Q: The target is a predicted RNA-binding protein containing the S4 domain, from Methanopyrus.

Target sequence: MTVGRRLDAFLRDVGLAESRREAKRLVESGRVRVNGKLVRKPWWLVSPGDEIEVDGVTVRVEDNGGERRVSRIEGARSE

Starting nanobody: QVQLQESGGGLVQPGGSLRLSCAASGTIGSDRPLGWYRQAPGKERELVASILGGSLRAYAESVEGRFTISRDNVKNTLYLQMNSLKPEDTAMYYCRDKDPKSWGQGTQVTVSS

This is the structural model for those sequences.
Amino acid sequence: MTVGRRLDAFLRDVGLAESRREAKRLVESGRVRVNGKLVRKPWWLVSPGDEIEVDGVTVRVEDNGGERRVSRIEGARSE
Amino acid sequence: QVQLQESGGGLVQPGGSLRLSCAASGTIGSDRPLGWYRQAPGKERELVASILGGSLRAYAESVEGRFTISRDNVKNTLYLQMNSLKPEDTAMYYCRDKDPKSWGQGTQVTVSS
């Protein structure tokens, strides 16, 4: 649901493709990698933590609000 | 129609910090993609960081962990916090509202010893 944005929409939205149509072409032609693997499905869902590479440009996708390190006061961090 | 004005650039030593601001002349919806881009002399303009609607942000690998993009929807302002600056971060920095495809005037960041 809130999970992901289609890869083609993501590429257009961050400016790595000029339009949704061009983003789709980039993906289908094998010029896009997600987490090191080629992805040819424009509808692939981008998730927080993904690394997306297009023509040598790599971006990291982050969740804007989900991450308080569980290490906030105590909890799971072990140091 | 919405105009964008960058500010906050300057001259800093390596390892220093700067905070760039991008003020919009009109209301920008919280779901609209906004981003920072930069262009160094002799190079093409490149993505630095983008804030997408709601929950997602994207950072170029070269700035990950050092730069943070944020948005203040009350002030209609996009920020780029730049820490641990390096000489290769030297560039003119621009902010962009993706839908109008307009560029701001830019603000110069120079990192030099």

A: Every structure and outcome here is computed, and none has been confirmed by experiment.

Q: Numbering each chain sequentially, what do L52→Y, L56→H and A58→M do in the binder's CDR2?

A: They are predicted to be very harmful. Originally, L52 rests against target F10, D13 and V14, L56 against target P48 and V61, and A58 against target F10 and V59. Bulkier or more polar groups may fit this largely hydrophobic surface poorly, and no reliable pose emerges.

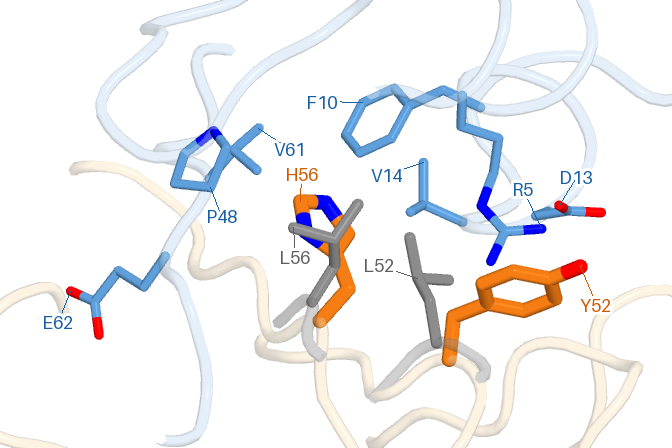
L56→H and L52→Y overlaid on the earlier pose near target F10 and V61, with old side chains gray, new ones orange and target residues blue. Here and below, any dashes link polar atoms that lie close in one sampled model; a bond that most other predictions lack is treated as absent in the text.

Q: What about S50→Y with L56→I?

A: This pair is computed to be strongly unfavorable, leaving the binder's placement uncertain. Small S50 sits against target V14, where a tyrosine ring may lack room. Isoleucine keeps position 56 hydrophobic but branches closer to the backbone.

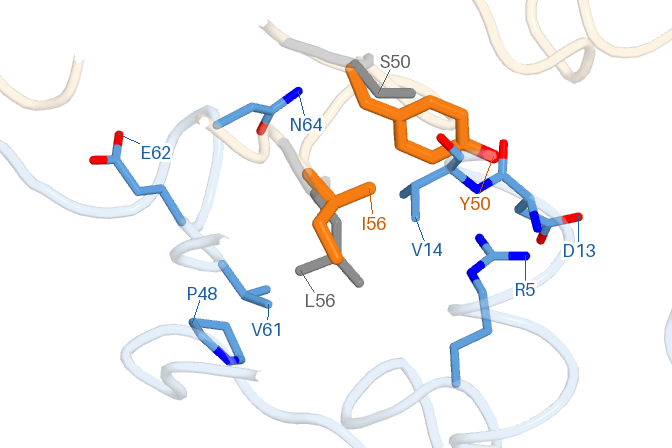
L56→I and S50→Y overlaid on the earlier pose near target V14, P48 and V61.

Q: And G54→D, Y59→L and K101→G?

A: The design is predicted to be very harmful and has no dependable pose. Beforehand, G54's backbone hydrogen-bonds to target N64, while Y59 pairs backbones with target R60 and lies against target E62. K101, in CDR3, has no lasting contact. Losing the ring at 59 may matter.

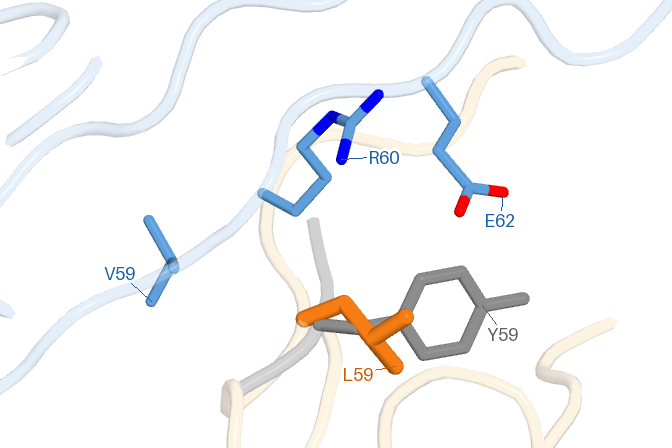
Y59→L overlaid on the earlier pose near target R60 and E62.

Q: How do S50→N, S55→A and L56→F fare?

A: Together they are computed to be highly unfavorable, with no clear docking. S55 bonds to target N64 through its backbone, which alanine could also do. That points tentatively to the larger side chains at 50 and 56.

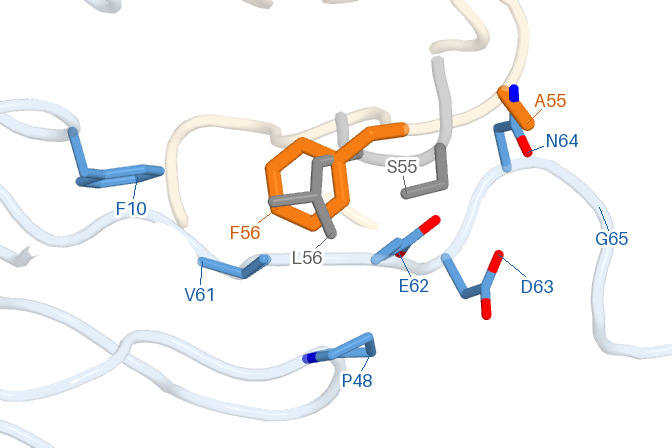
L56→F and S55→A overlaid on the earlier pose near target P48, V61 and N64.

Q: What happens with L52→F, G54→Y and L56→V?

A: These are predicted to be severely harmful. Rings replace the leucine beside target F10 and the glycine beside target N64, while valine may fall short of target P48. The pose is too uncertain to distinguish crowding from lost packing.

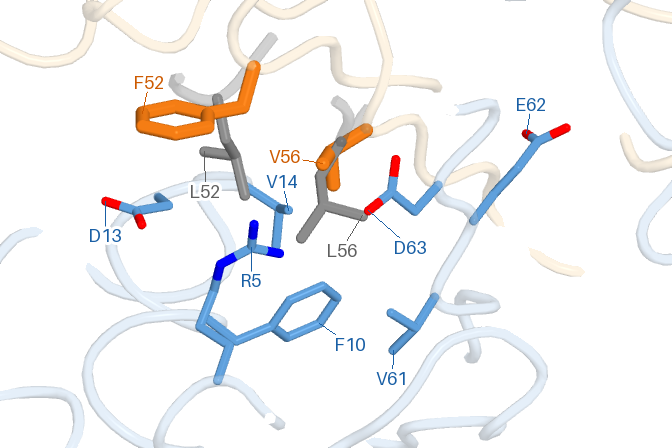
L56→V and L52→F with target F10, V14 and V61.

Q: And L56→H with Y59→Q?

A: The combination is computed to be strongly unfavorable, and its placement is unreliable. More polar side chains may replace leucine's packing against target P48 and V61, and tyrosine's against target E62, only poorly.

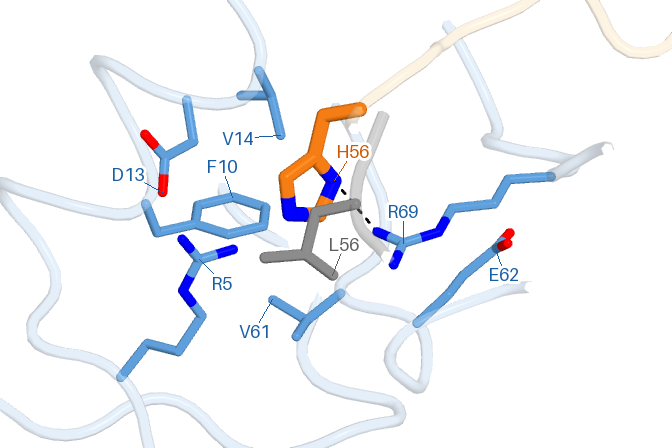
L56→H with target F10, V61 and E62.

Q: What about P33→M, in CDR1, with L56→Y?

A: It is predicted to be very harmful. Rigid P33, touching target D13, becomes long and flexible, and a large ring replaces the leucine beside target V61. Either could explain why no convincing pose remains.

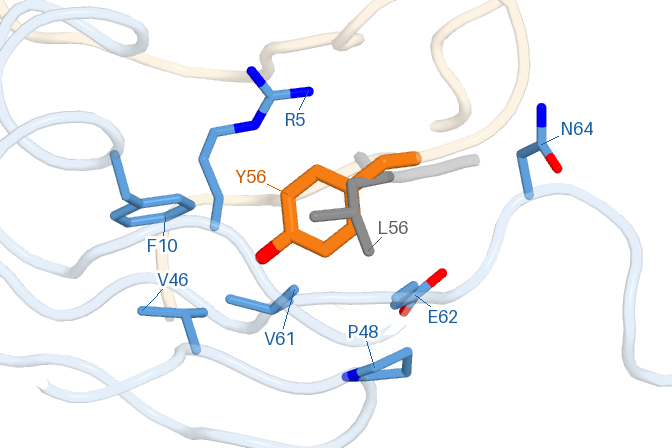
L56→Y overlaid on the earlier pose near target P48 and V61.

Q: What do S55→M and R57→L do?

A: They are computed to be highly unfavorable, with docking unresolved. Binder S55 and R57 pair backbones with target N64 and E62, respectively. Arginine's side chain also hydrogen-bonds to the target N64 backbone, which leucine's cannot do.

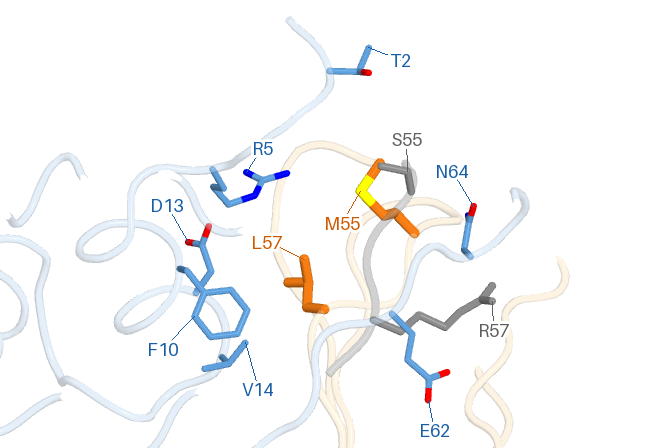
R57→L and S55→M overlaid on the earlier pose near target E62 and N64.

Q: How about L52→K, L56→G and Y59→Q?

A: This set is predicted to be severely harmful and gives no trustworthy pose. Lysine brings charge beside target F10 and V14, glycine removes the side chain meeting target V61, and glutamine gives up a ring. Each plausibly costs packing.

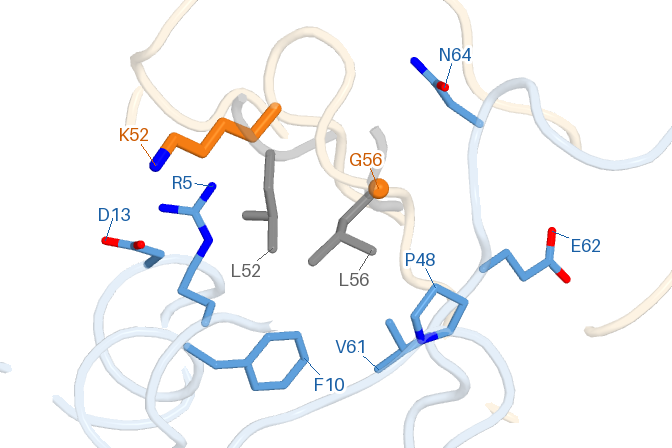
L52→K and L56→G overlaid on the earlier pose near target F10 and V61.

Q: And R57→M with A58→L?

A: The pair is computed to be strongly unfavorable, so the starting design remains the running best. Methionine lacks arginine's hydrogen-bond donors, and leucine may crowd target F10 and V59, though the new pose is too doubtful to tell.

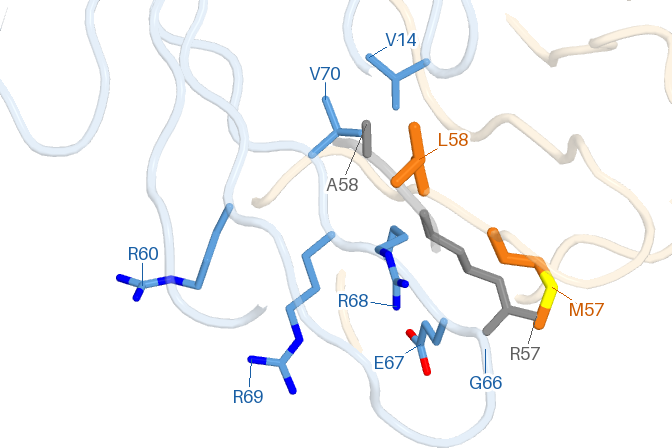
R57→M and A58→L with target V14, R60 and R69.

Q: What comes of P33→A, L52→I and K98→Q?

A: They are predicted to be helpful, and all enter the running best. The pose shifts. A33 still touches target D13, and I52 keeps leucine's contacts while adding target R5. Neutral Q98 only grazes target R12 and D13, but removes a positive charge beside that arginine. Better packing and less repulsion may both contribute.

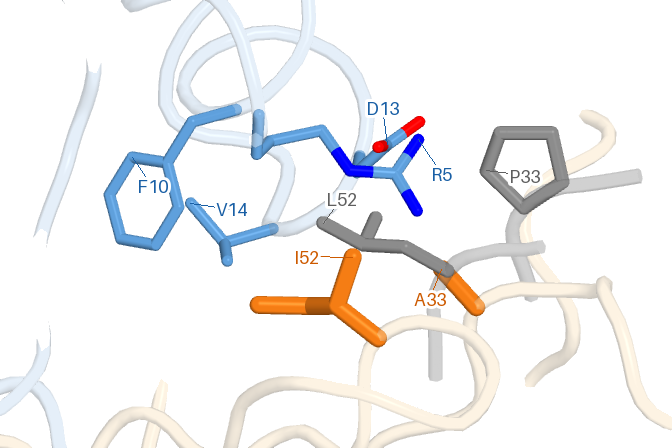
L52→I and P33→A with target R5, F10, D13 and V14.

Q: What about S30→G with G54→D?

A: This design is computed to be favorable and becomes the running best. Position 30 makes no lasting contact either way. D54 keeps the backbone bond to target N64, despite approaching negatively charged target E67. Binder D31 gains a salt bridge to target R5, so the benefit may be indirect.

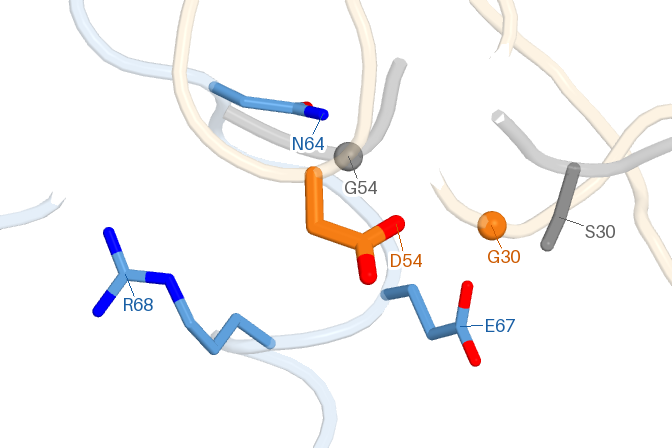
G54→D and S30→G with target N64, E67 and R68.

Q: And L56→I with R57→L?

A: These substitutions are predicted to be very harmful, leaving no reliable pose. In the running best, R57 forms a salt bridge with target E62 and bonds to the target D63 backbone. Leucine's side chain can do neither, and I56 may also fit target P48 and V61 less well.

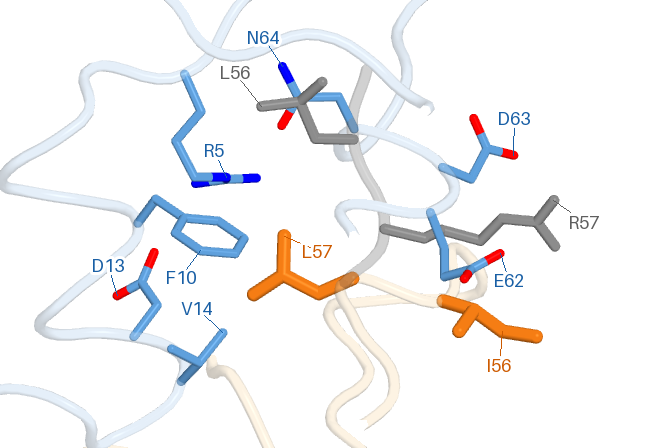
R57→L and L56→I with target E62, D63 and N64.

Q: How do S55→A and P100→Y fare?

A: Together they are predicted to be helpful, and both carry forward. A55 retains the backbone pairing with target N64, and position 100 has no stable contact before or after. Binder L47 gains packing with target L16, and A58 with target V59. S50 gains a bond to the target V14 backbone as binder Y37 loses its hold there. Which substitution drives this is unclear.

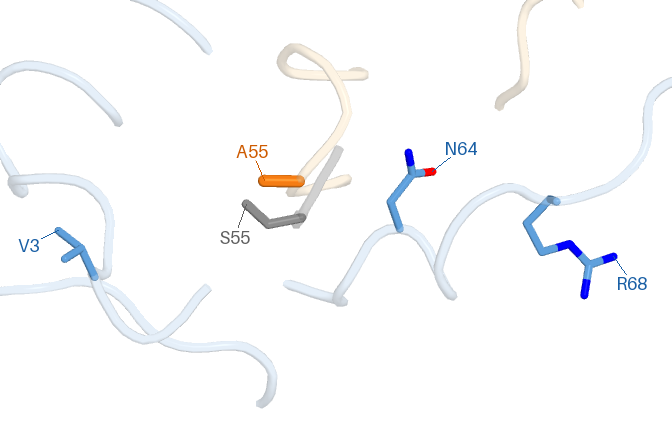
S55→A with target V3, N64 and R68.

Q: What about D31→T, D54→A and Y59→W?

A: The design is computed to be unfavorable. T31 loses the salt bridge to target R5, and A54 merely brushes target N64 instead of bonding. W59 keeps tyrosine's contacts with target R60 and E62, so the lost polar interactions seem the likelier cause.

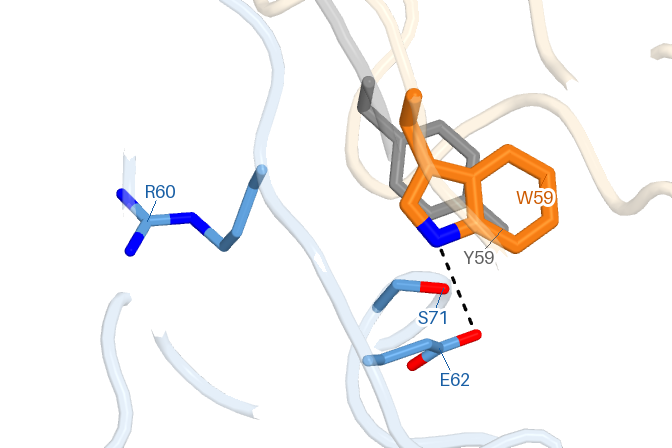
Y59→W with target R60, E62 and S71.

Q: And S50→D with D54→L?

A: They are predicted to be severely harmful, with no settled placement. Serine's hydroxyl bonds to the target V14 backbone, where aspartate may bury an unsatisfied charge. L54 could also disturb the loop beside target N64.

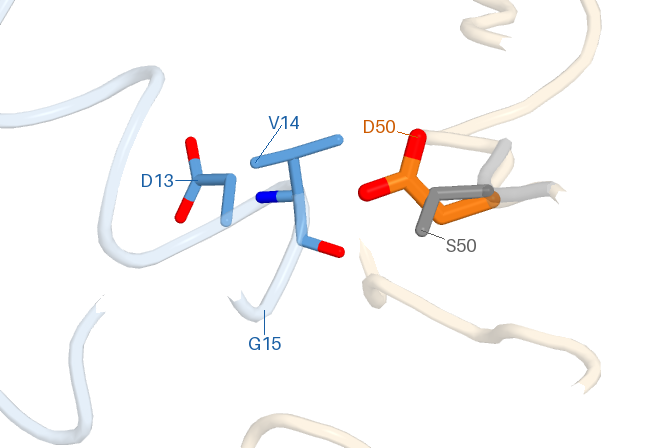
S50→D overlaid on the earlier pose near target D13, V14 and G15.

Q: What do A58→V and D99→E do?

A: The pair is computed to be strongly unfavorable. V58 keeps alanine's contacts and adds target V14, but binder L47 loses its contact there, suggesting crowding. E99 loses aspartate's salt bridge to target R12 despite having the same charge.

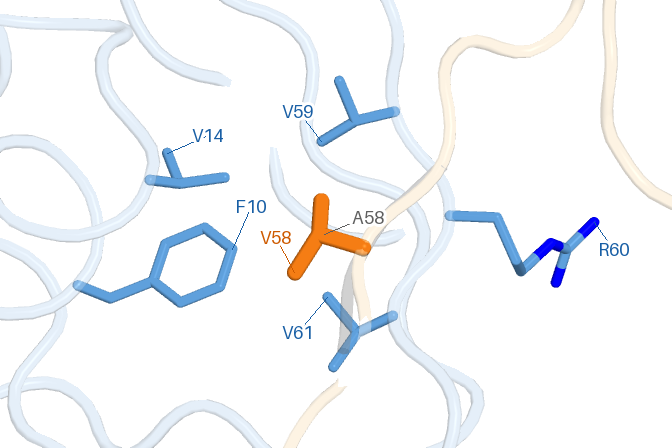
A58→V with target F10, V14 and V59.

Q: Which design is best overall?

A: The one carrying S30→G, P33→A, L52→I, G54→D, S55→A, K98→Q and P100→Y. It is computed to be far more favorable than the start, with a confidently modelled interface.

Its sequence: QVQLQESGGGLVQPGGSLRLSCAASGTIGGDRALGWYRQAPGKERELVASIIGDALRAYAESVEGRFTISRDNVKNTLYLQMNSLKPEDTAMYYCRDQDYKSWGQGTQVTVSS

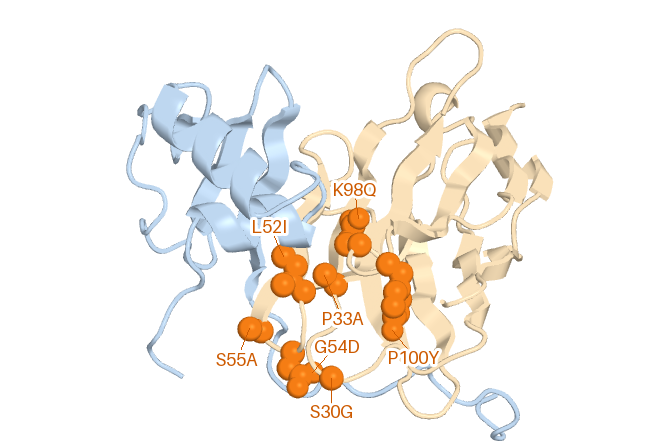
The final complex, with the target pale blue, the binder pale orange and side chains differing from the start as orange spheres.

Q: What does this target want from a binder?

A: The predictions favor backbone pairing between binder positions 55, 57, 59 and 61 and target N64, E62, R60 and T58. Alongside it, nonpolar L47, I52, L56 and A58 cover target F10, V14, L16, P48, V59 and V61, while small, polar S50 bonds to target V14. Salt bridges join binder D31, E64, R96 and D99 to target R5, R60, E18 and R12, respectively, and position 98 is neutral.

They also favor keeping L56, R57 and Y59, and avoiding extra bulk at 50 and 58. Every design that departs from this fares worse, although the substitutions always come in groups, so each individual preference remains an inference.